Biochemist: The target is a ketosteroid isomerase-related protein from Actinomycetes, and the binder is a nanobody.

Target sequence: MRDDVGMHPNEELIHRFYAALNDQDAETMGACYSDAATFTDPAFGRLTAAEVRGMWSMLLGRARDLRADVSGVRADDDTGAAHWDAHYLFGAHRVHNSIDASFRFRDGLIVEHEDVFDWPRWAGQALGLAGRLLGRTSYLHEKARSTARQQLDAYLASH

Starting nanobody: QVQLQESGGGLVQPGGSLRLSCAASGSLFDGDILGWYRQDPGKGRELVALIVGDGTTLYAGSVKGRFTISRDNAKNTVYLEMSSLKPEDTAVYYCNALRFVDILDLKEFWGQGTQVTVSS

The predicted pose of the binder on its target:
């Protein structure tokens, strides 16, 4: 199952996932998930497999200058982790989001995926001076989450 | 397209008061984040006050207790009531609106600014 460099198949899966992100290949990203998978992050909250596949399709179709720099990839039969730095434009603002990803696997597919990042730091980059004041408020977090949910629901309904 | 126009600036003595108005030519949405910023000559722009969709207001520490931001949805207008003015409040004051367009996009609308001068 392993190649000559000793990489675990689930490590290869994580590398494939982020390579697909950088190739804007949402179909390959989606295929990395089990149909039973869940995804969680600060912006979207908790998503089902169908929802996270749709999320990546939506984000890759709308993103400008999106780049993932992945590092620290590790996995065994059950769990995995990676660090990635997302670079993209949000409106007119350049964002560098530092993200820690964790995974659980079943039968060579992702069944749980959690992304964690510093929400106030993101807000300060994305919204400028207003974000530096608003980033610690529940208002902004709730507004961003509801916007993300609404956009995803609309996307899924039309695709 | 939203265009913002500030008014109400001028010369005032220390301890005085002014009311700035910002009229929008297009509709402001309830969810827009509205704000006042100011800029001294040769310095960067700083945030003064924000009012957000649920009516919550936030202020820079230097103006808290002296300035009040409000909005009048019927008139499509944002206000900044300034009291106990100090020479260090001298700046060009800009009105701003931020609008979430989608998950990855934000529109920013800026006025042209109005001068406030506090001089003894």
């Amino acid at each position: 199952m392993r190649d000559d460099v000793g990489m675990h198949p689930n490590e290869e899966l994580i590398h494939r996932f982020y390579a697909a992100l950088n190739d804007q290949d949402a179909e390959t990203m989606g295929a990395c998930y089990s149909d039973a998978a869940t995804f969680t992050d600060p912006a979207f909250g908790r998503l089902t497999a169908a929802e996270v596949r749709g999320m990546w399709s939506m984000l890759l179709g709308r993103a400008r200058d999106l780049r993932a720099d992945v590092s620290g990839v590790r996995a065994d039969d059950d769990t995995g982790a990676a660090h990635w730095d997302a670079h993209y434009l949000f409106g007119a603002h350049r964002v560098h989001n530092s993200i820690d990803a964790s995974f659980r696997f079943r039968d060579g597919l992702i069944v749980e995926h959690e992304d964690v990042f510093d929400w106030p730091r993101w807000a300060g980059q994305a919204l400028g001076l207003a974000g530096r004041l608003l980033g610690r408020t529940s208002y902004l977090h709730e507004k961003a989450r509801s916007t993300a949910r609404q956009q995803l629901d609309a996307y899924l309904a039309s695709h | 397209q939203v265009q913002l126009q500030e008014s109400g600036g001028g010369l005032v003595q220390p301890g005085g008061s002014l009311r700035l108005s910002c009229a929008a030519s297009g509709s402001l949405f309830d969810g827009d984040i509205l704000g006042w910023y100011r800029q001294d000559p040769g310095k960067g722009r700083e945030l003064v006050a924000l009012i957000v969709g649920d009516g919550t207001t936030l202020y820079a520490g230097s103006v808290k207790g002296r300035f009040t931001i409000s909005r009048d949805n019927a008139k499509n207008t944002v206000y900044l009531e300034m009291s106990s003015l100090k020479p260090e409040d001298t700046a060009v004051y800009y009105c701003n609106a931020l609008r979430f367009v989608d998950i990855l996009d934000l529109k920013e609308f800026w006025g042209q600014g109005t001068q406030v001068t506090v001089s003894s």

Where do they meet?

Structural biologist: On a largely hydrophobic site formed by helices and adjoining strands. Numbering each chain sequentially, without an antibody scheme, the binder's CDR1, CDR2 and framework cover target L129, A130, L133, L134 and Y139. CDR3 reaches target F44, L59, F90 and L127. Every structure and binding outcome here is computed rather than measured.

Biochemist: The first step makes the replacement L50->F in the binder's CDR2. What happens?

Structural biologist: The design is much less likely to bind, by the model. The ring keeps target A130 and L134 but misses L133, and binder V52 loses target L134. The extra bulk may fit poorly against this helix. L50 stays.

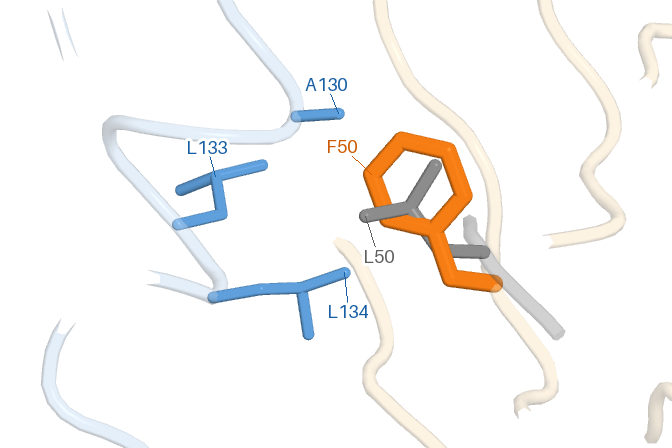
L50->F beside target A130, L133 and L134, with the old side chain gray, the new one orange and target residues blue. These views use one predicted model apiece and draw its polar contacts as dashes; some don't hold up in repeat predictions, and the text doesn't count them.

Biochemist: What about I103->P in CDR3?

Structural biologist: The model makes binding more likely, so this becomes the running best. Proline retains target F44, L59 and A148 and adds M58 and Q151. Nearby, binder D102 gains a salt bridge to target R62, and binder F100 reaches target A144 and T147. Proline's restricted backbone may hold the loop in a useful shape.

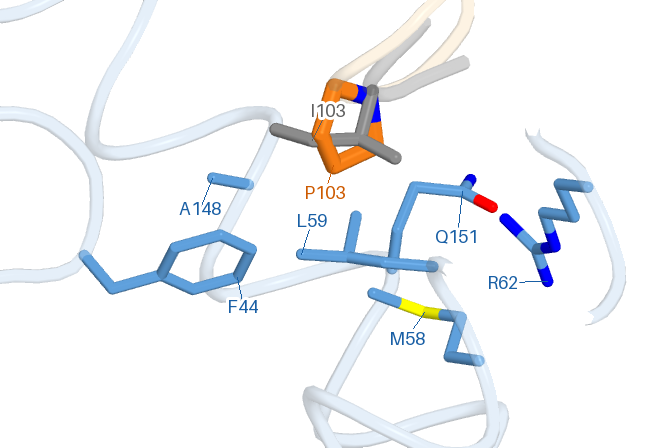
I103->P among target F44, M58, L59, A148 and Q151.

Biochemist: And D54->N and T57->A in CDR2, with F100->I and L106->G in CDR3?

Structural biologist: This version is predicted more likely to bind, and all four carry forward. I100 keeps target F90, L127 and A144, trading L140, K143 and T147 for W122. N54 adds a backbone hydrogen bond to target Y139, as does binder D30. G106 gives up most of leucine's contact, and A57, like the threonine, has no lasting partner. Isoleucine may suit that hydrophobic cluster, but no single replacement can take the credit.

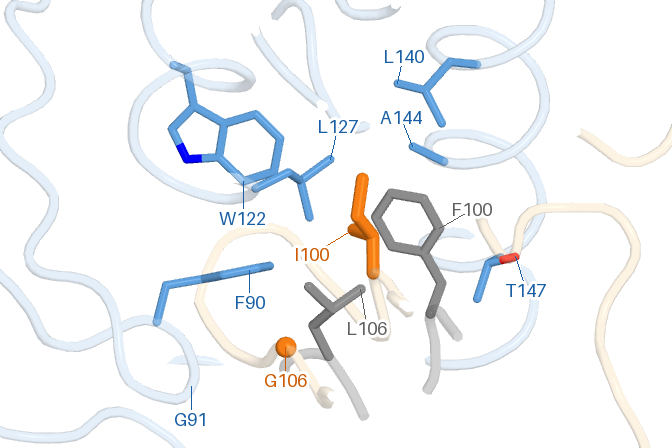
F100->I and L106->G near target F90, G91, W122 and L127.

Biochemist: How do L104->Y and G106->D fare in CDR3?

Structural biologist: Binding becomes far less likely, by the model, and neither is kept. L104 lay against target L59 and Y88, while G106 only grazed target F90 and G91. The variant cannot be placed reliably, so its contacts offer no explanation.

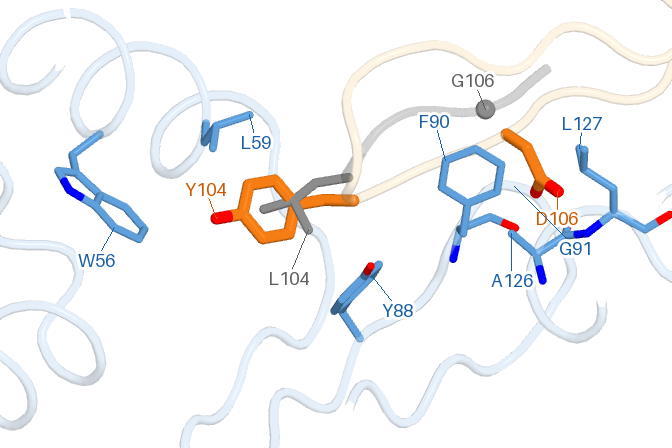
L104->Y and G106->D laid onto the earlier design's pose, near target L59, Y88, F90 and G91.

Biochemist: What comes of D30->M with I33->W in CDR1?

Structural biologist: A design much less likely to bind in the prediction, so the running best stands. M30 loses aspartate's salt bridge to target K143 and the backbone hydrogen bond to Y139. W33 exchanges target A130 and L134 for L127 and A144, and binder N54 also leaves target Y139. Lost charge, added bulk or both could be responsible.

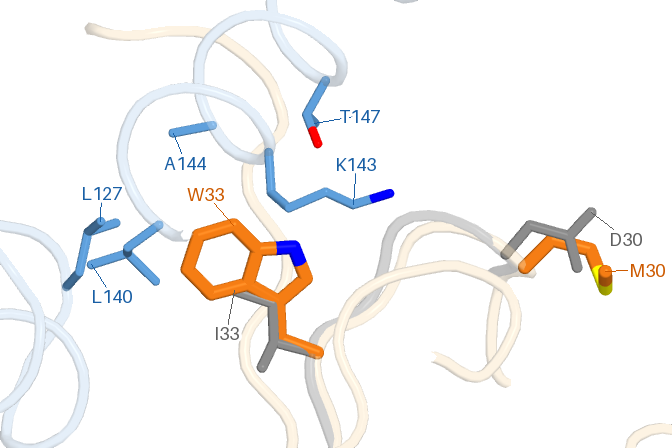
D30->M and I33->W near target L127, L140, K143 and A144, with the old binder laid onto the new pose.

Biochemist: Suppose G31->N in CDR1 joins V101->A, P103->R and G106->K in CDR3.

Structural biologist: The model rates that far less likely to bind, and it is dropped. In the running best, V101 meets target Q151, P103 sits against target A43 and F44, and both glycines make only glancing contact. With no dependable structure for the variant, the cause stays open.

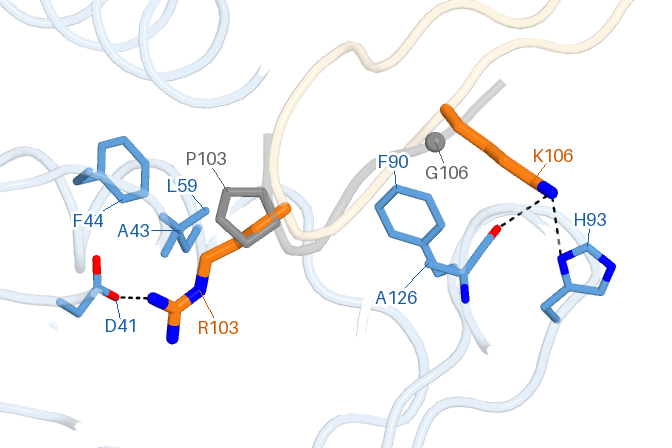
P103->R and G106->K with target D41, A43, F44, F90 and H93.

Biochemist: And D105->N alone, in CDR3?

Structural biologist: It is about as likely to bind, by the model, so D105 remains. Aspartate skims target R62 and F90, while asparagine rests more firmly on R62. The negative charge here seems to matter little.

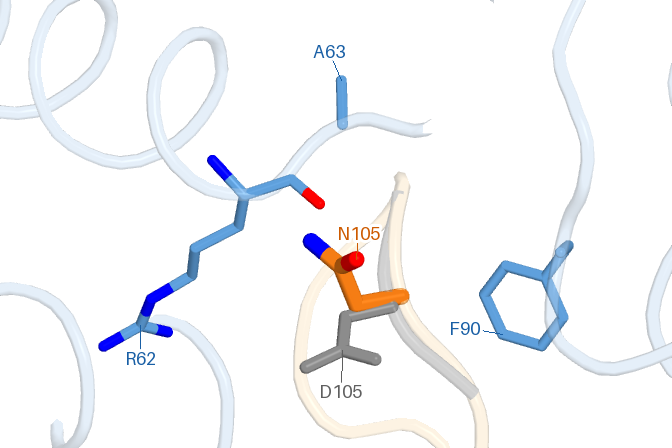
D105->N beside target R62, A63 and F90.

Biochemist: What does I33->L do in CDR1?

Structural biologist: It lowers the predicted likelihood of binding, and I33 is retained. Leucine keeps target L140 but swaps A130 and L134 for L127, while binder D30 loses its backbone hydrogen bond to target Y139. The side chains are isomers, so the position of the branch probably matters.

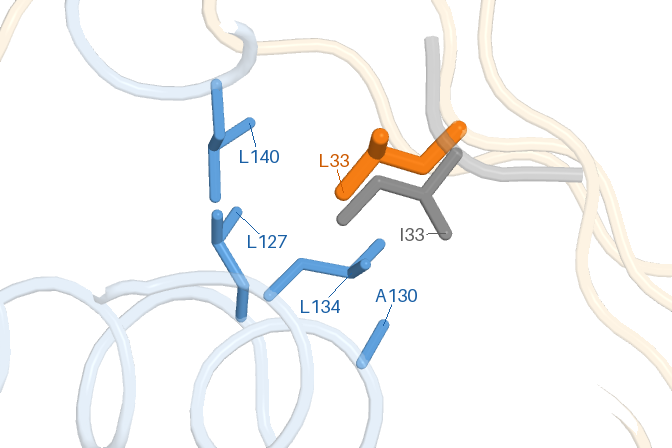
I33->L among target L127, A130, L134 and L140.

Biochemist: Next come V52->I and N54->D in CDR2, with D102->S and G106->P in CDR3.

Structural biologist: By the model, these leave the nanobody much less likely to bind, and none is adopted. V52 and N54 contacted target Y139, and D102 paired with target R62. Serine cannot form that salt bridge, but the variant's placement is too uncertain to assign blame.

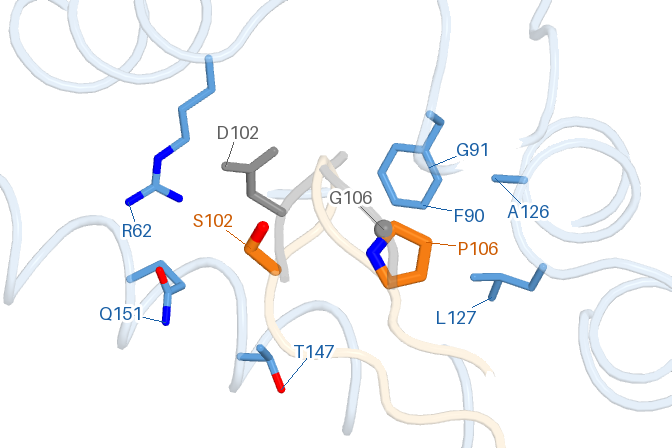
D102->S and G106->P near target R62, F90, G91 and Q151.

Biochemist: What about P103->R by itself?

Structural biologist: The predicted chance of binding is essentially unchanged, so proline stays. Arginine preserves contact with target A43 and F44 and the backbone hydrogen bond to Y88, adding L59 and salt bridges to D41 and D115. The cost of burying charges may offset those gains. This replacement alone therefore doesn't account for the earlier loss in combination.

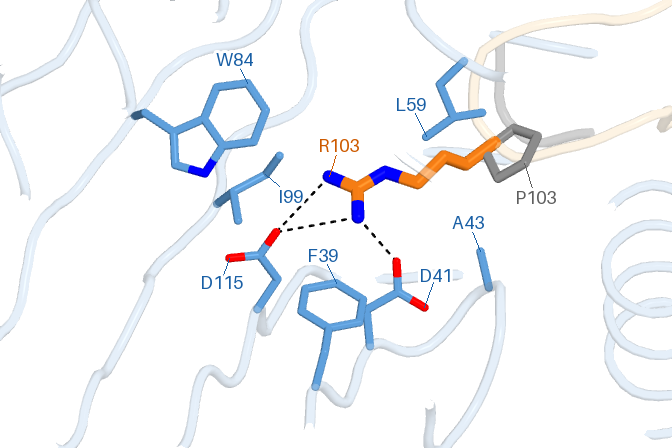
P103->R with target D41, A43, L59 and D115.

Biochemist: How about L58->F in CDR2, plus I100->H, V101->I and D102->E in CDR3?

Structural biologist: That set is far less likely to bind, according to the model, and is discarded. F58 loses target L134, H100 loses target L127, and I101 only brushes target Q151. E102 keeps the charge but not the salt bridge to target R62. Binder D105 gains bonds to target R64 and G91, apparently too little to compensate.

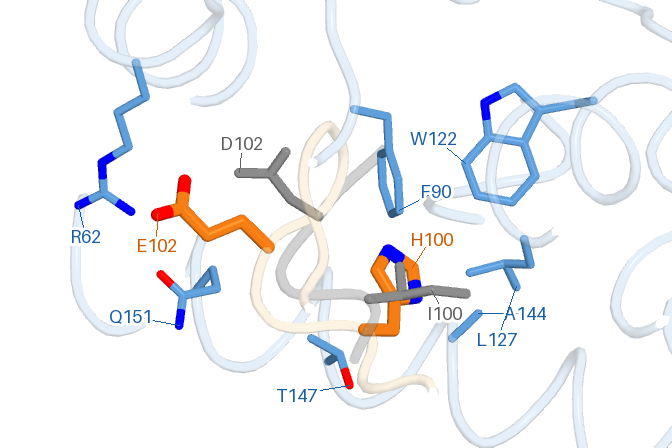
I100->H and D102->E near target R62, F90, W122 and L127.

Biochemist: And L98->Y in CDR3?

Structural biologist: Binding is less likely in the model, so the running best is unchanged. Tyrosine keeps leucine's contact with target L127 and adds H93, while binder L104 gains target A63. These contacts don't explain the decline.

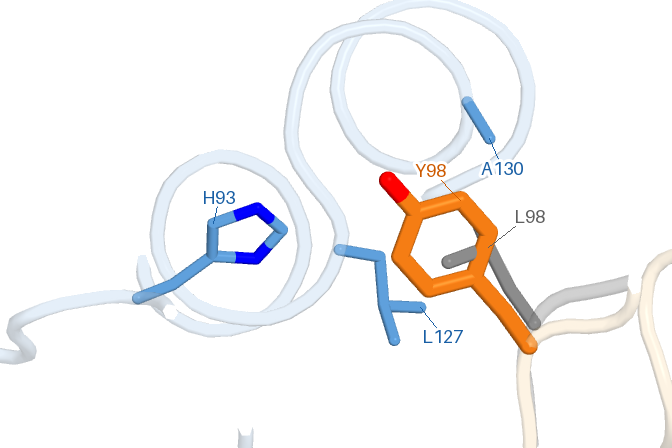
L98->Y beside target H93, L127 and A130.

Biochemist: What follows from L50->I in CDR2 and I100->D in CDR3?

Structural biologist: The modelled likelihood of binding falls sharply, and both are set aside. I50 loses target L134. D100 scarcely reaches target F90, L127 and A144 and leaves W122, while binder D30 loses its hydrogen bond to target Y139. A carboxylate plausibly suits that hydrophobic cluster poorly, though this step doesn't isolate it.

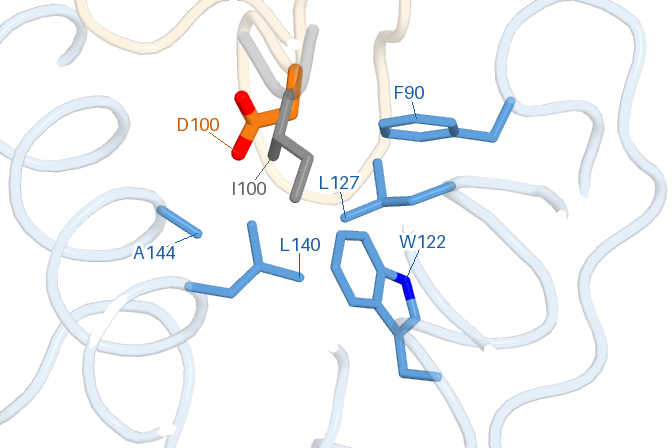
I100->D among target F90, W122, L127 and A144.

Biochemist: How does D30->S fare in CDR1?

Structural biologist: The model finds it about equally likely to bind, and D30 stays. Serine keeps the backbone hydrogen bond to target Y139 and replaces the salt bridge to K143 with a hydrogen bond. A small polar partner for that lysine appears sufficient.

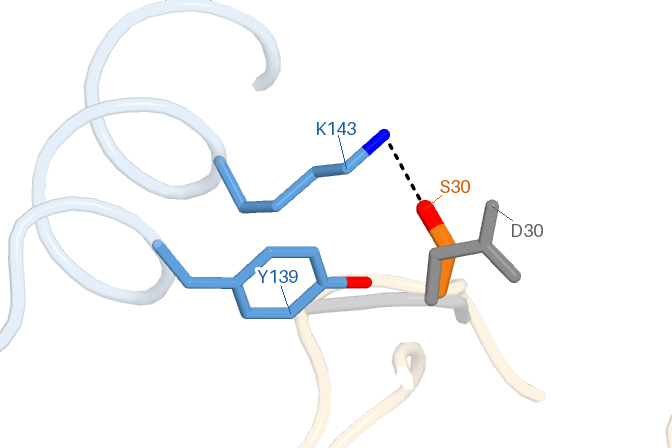
D30->S beside target Y139 and K143.

Biochemist: What about V52->L in CDR2 with L98->Q in CDR3?

Structural biologist: The pair is more likely to bind, by the model, and gives the new running best. Valine touched only target Y139, whereas the longer leucine also reaches L134 and T137. Q98 turns a nonpolar contact with target L127 into a hydrogen bond to its backbone. Binder F29 and D102 also gain target T147 and M58, respectively. Either replacement, or both, could supply the benefit.

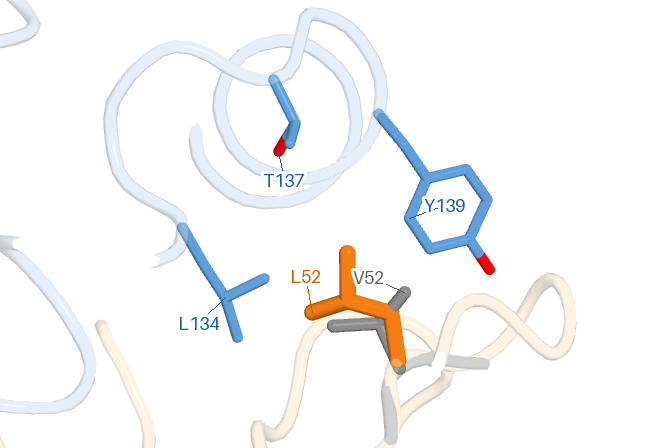
V52->L beside target L134, T137 and Y139.

Biochemist: Then D30->E, L50->F, L52->V and G106->S, across all three loops?

Structural biologist: They make predicted binding much less likely, and none carries forward. E30 keeps the salt bridge to target K143, F50 adds target L133, and S106 hydrogen-bonds to the backbone of target G91. However, V52 gives up target L134 and T137, binder I33 also loses target L134, and binder Q98 loses its hydrogen bond. F50 is a suspect, having done badly alone.

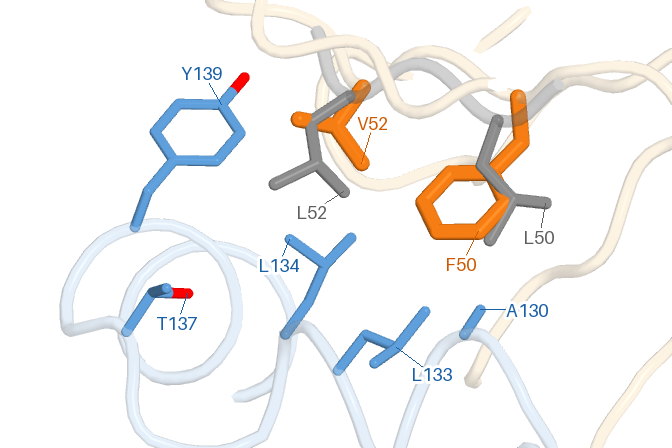
L50->F and L52->V near target A130, L133, L134, T137 and Y139.

Biochemist: And N54->D and L58->G in CDR2, with Q98->L and I100->L in CDR3?

Structural biologist: The result is far less likely to bind, by the model, so the running best holds. D54 keeps asparagine's contacts, but G58 has no side chain to cover target L133 and L134. L98 gives up the hydrogen bond to target L127, and L100 loses that residue altogether. Binder D30 also loses its bond to target Y139. Thinner hydrophobic contact may contribute.

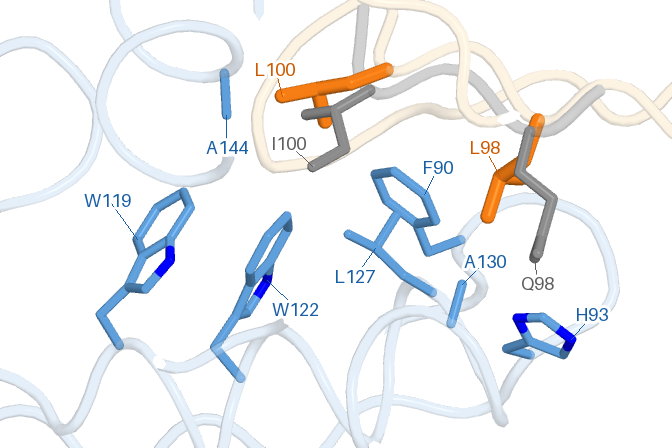
I100->L and Q98->L among target F90, W122, L127 and A144.

Biochemist: What do V101->H and P103->W do in CDR3?

Structural biologist: The prediction puts binding as much less likely, and neither is kept. H101 retains target Q151 and adds a backbone hydrogen bond with A148. W103 keeps proline's partners and extends to target W84, I99 and W122. Binder F29 and D102 lose target T147 and M58, so accommodating the large ring may disturb the fit, but the contacts don't explain so large a drop.

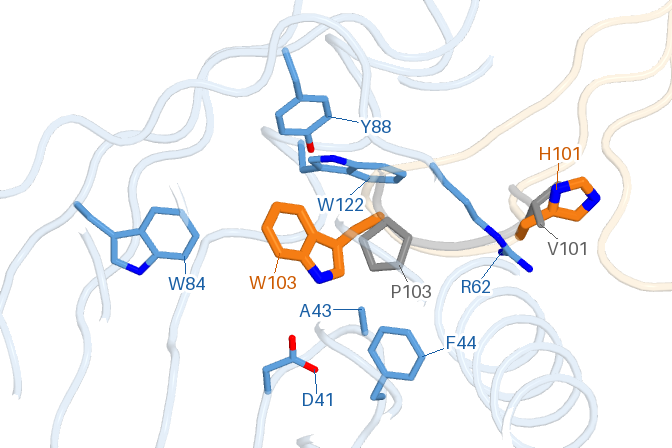
P103->W and V101->H with target A43, F44, W84, Y88 and W122.

Biochemist: Which design is best overall?

Structural biologist: The one carrying V52->L, D54->N, T57->A, L98->Q, F100->I, I103->P and L106->G. By the model, it is far more likely to bind than the starting nanobody, and its interface is predicted with confidence.

Final nanobody: QVQLQESGGGLVQPGGSLRLSCAASGSLFDGDILGWYRQDPGKGRELVALILGNGTALYAGSVKGRFTISRDNAKNTVYLEMSSLKPEDTAVYYCNAQRIVDPLDGKEFWGQGTQVTVSS

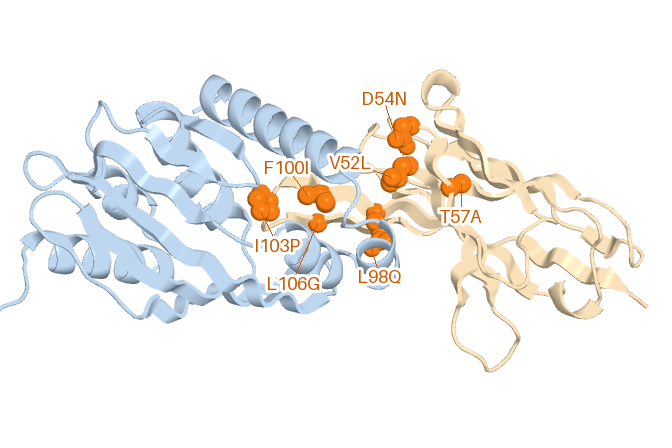
The whole final complex, with the target pale blue, the binder pale orange and side chains that differ from the start as orange spheres.

Biochemist: So what does this target want from a binder?

Structural biologist: The predictions favor well-fitted aliphatic side chains on its hydrophobic surfaces. Binder I33, L50, L52 and L58 surround target L134, and binder I100 sits among target F90, W122, L127 and A144. Further along CDR3, they favor proline at 103 against target A43 and F44, with arginine a comparable alternative, while binder L104 covers target L59 and Y88.

Polar contacts complete the favored interface. Aspartate or serine at binder position 30 meets target K143, and the backbone at binder 30 and 54 bonds to target Y139. Binder Q98 bonds to the backbone of target L127, and binder D102 pairs with target R62. The preferences at 52, 54, 58, 100, 102 and 104, and for glutamine at 98, rest on combined replacements and are less certain.

The predictions argue against phenylalanine at binder position 50, leucine at 33 and tyrosine at 98. More tentatively, they discourage charge at 100, glycine at 58 and tryptophan at 33 or 103. A bigger side chain that touches more of this target does not necessarily improve predicted binding.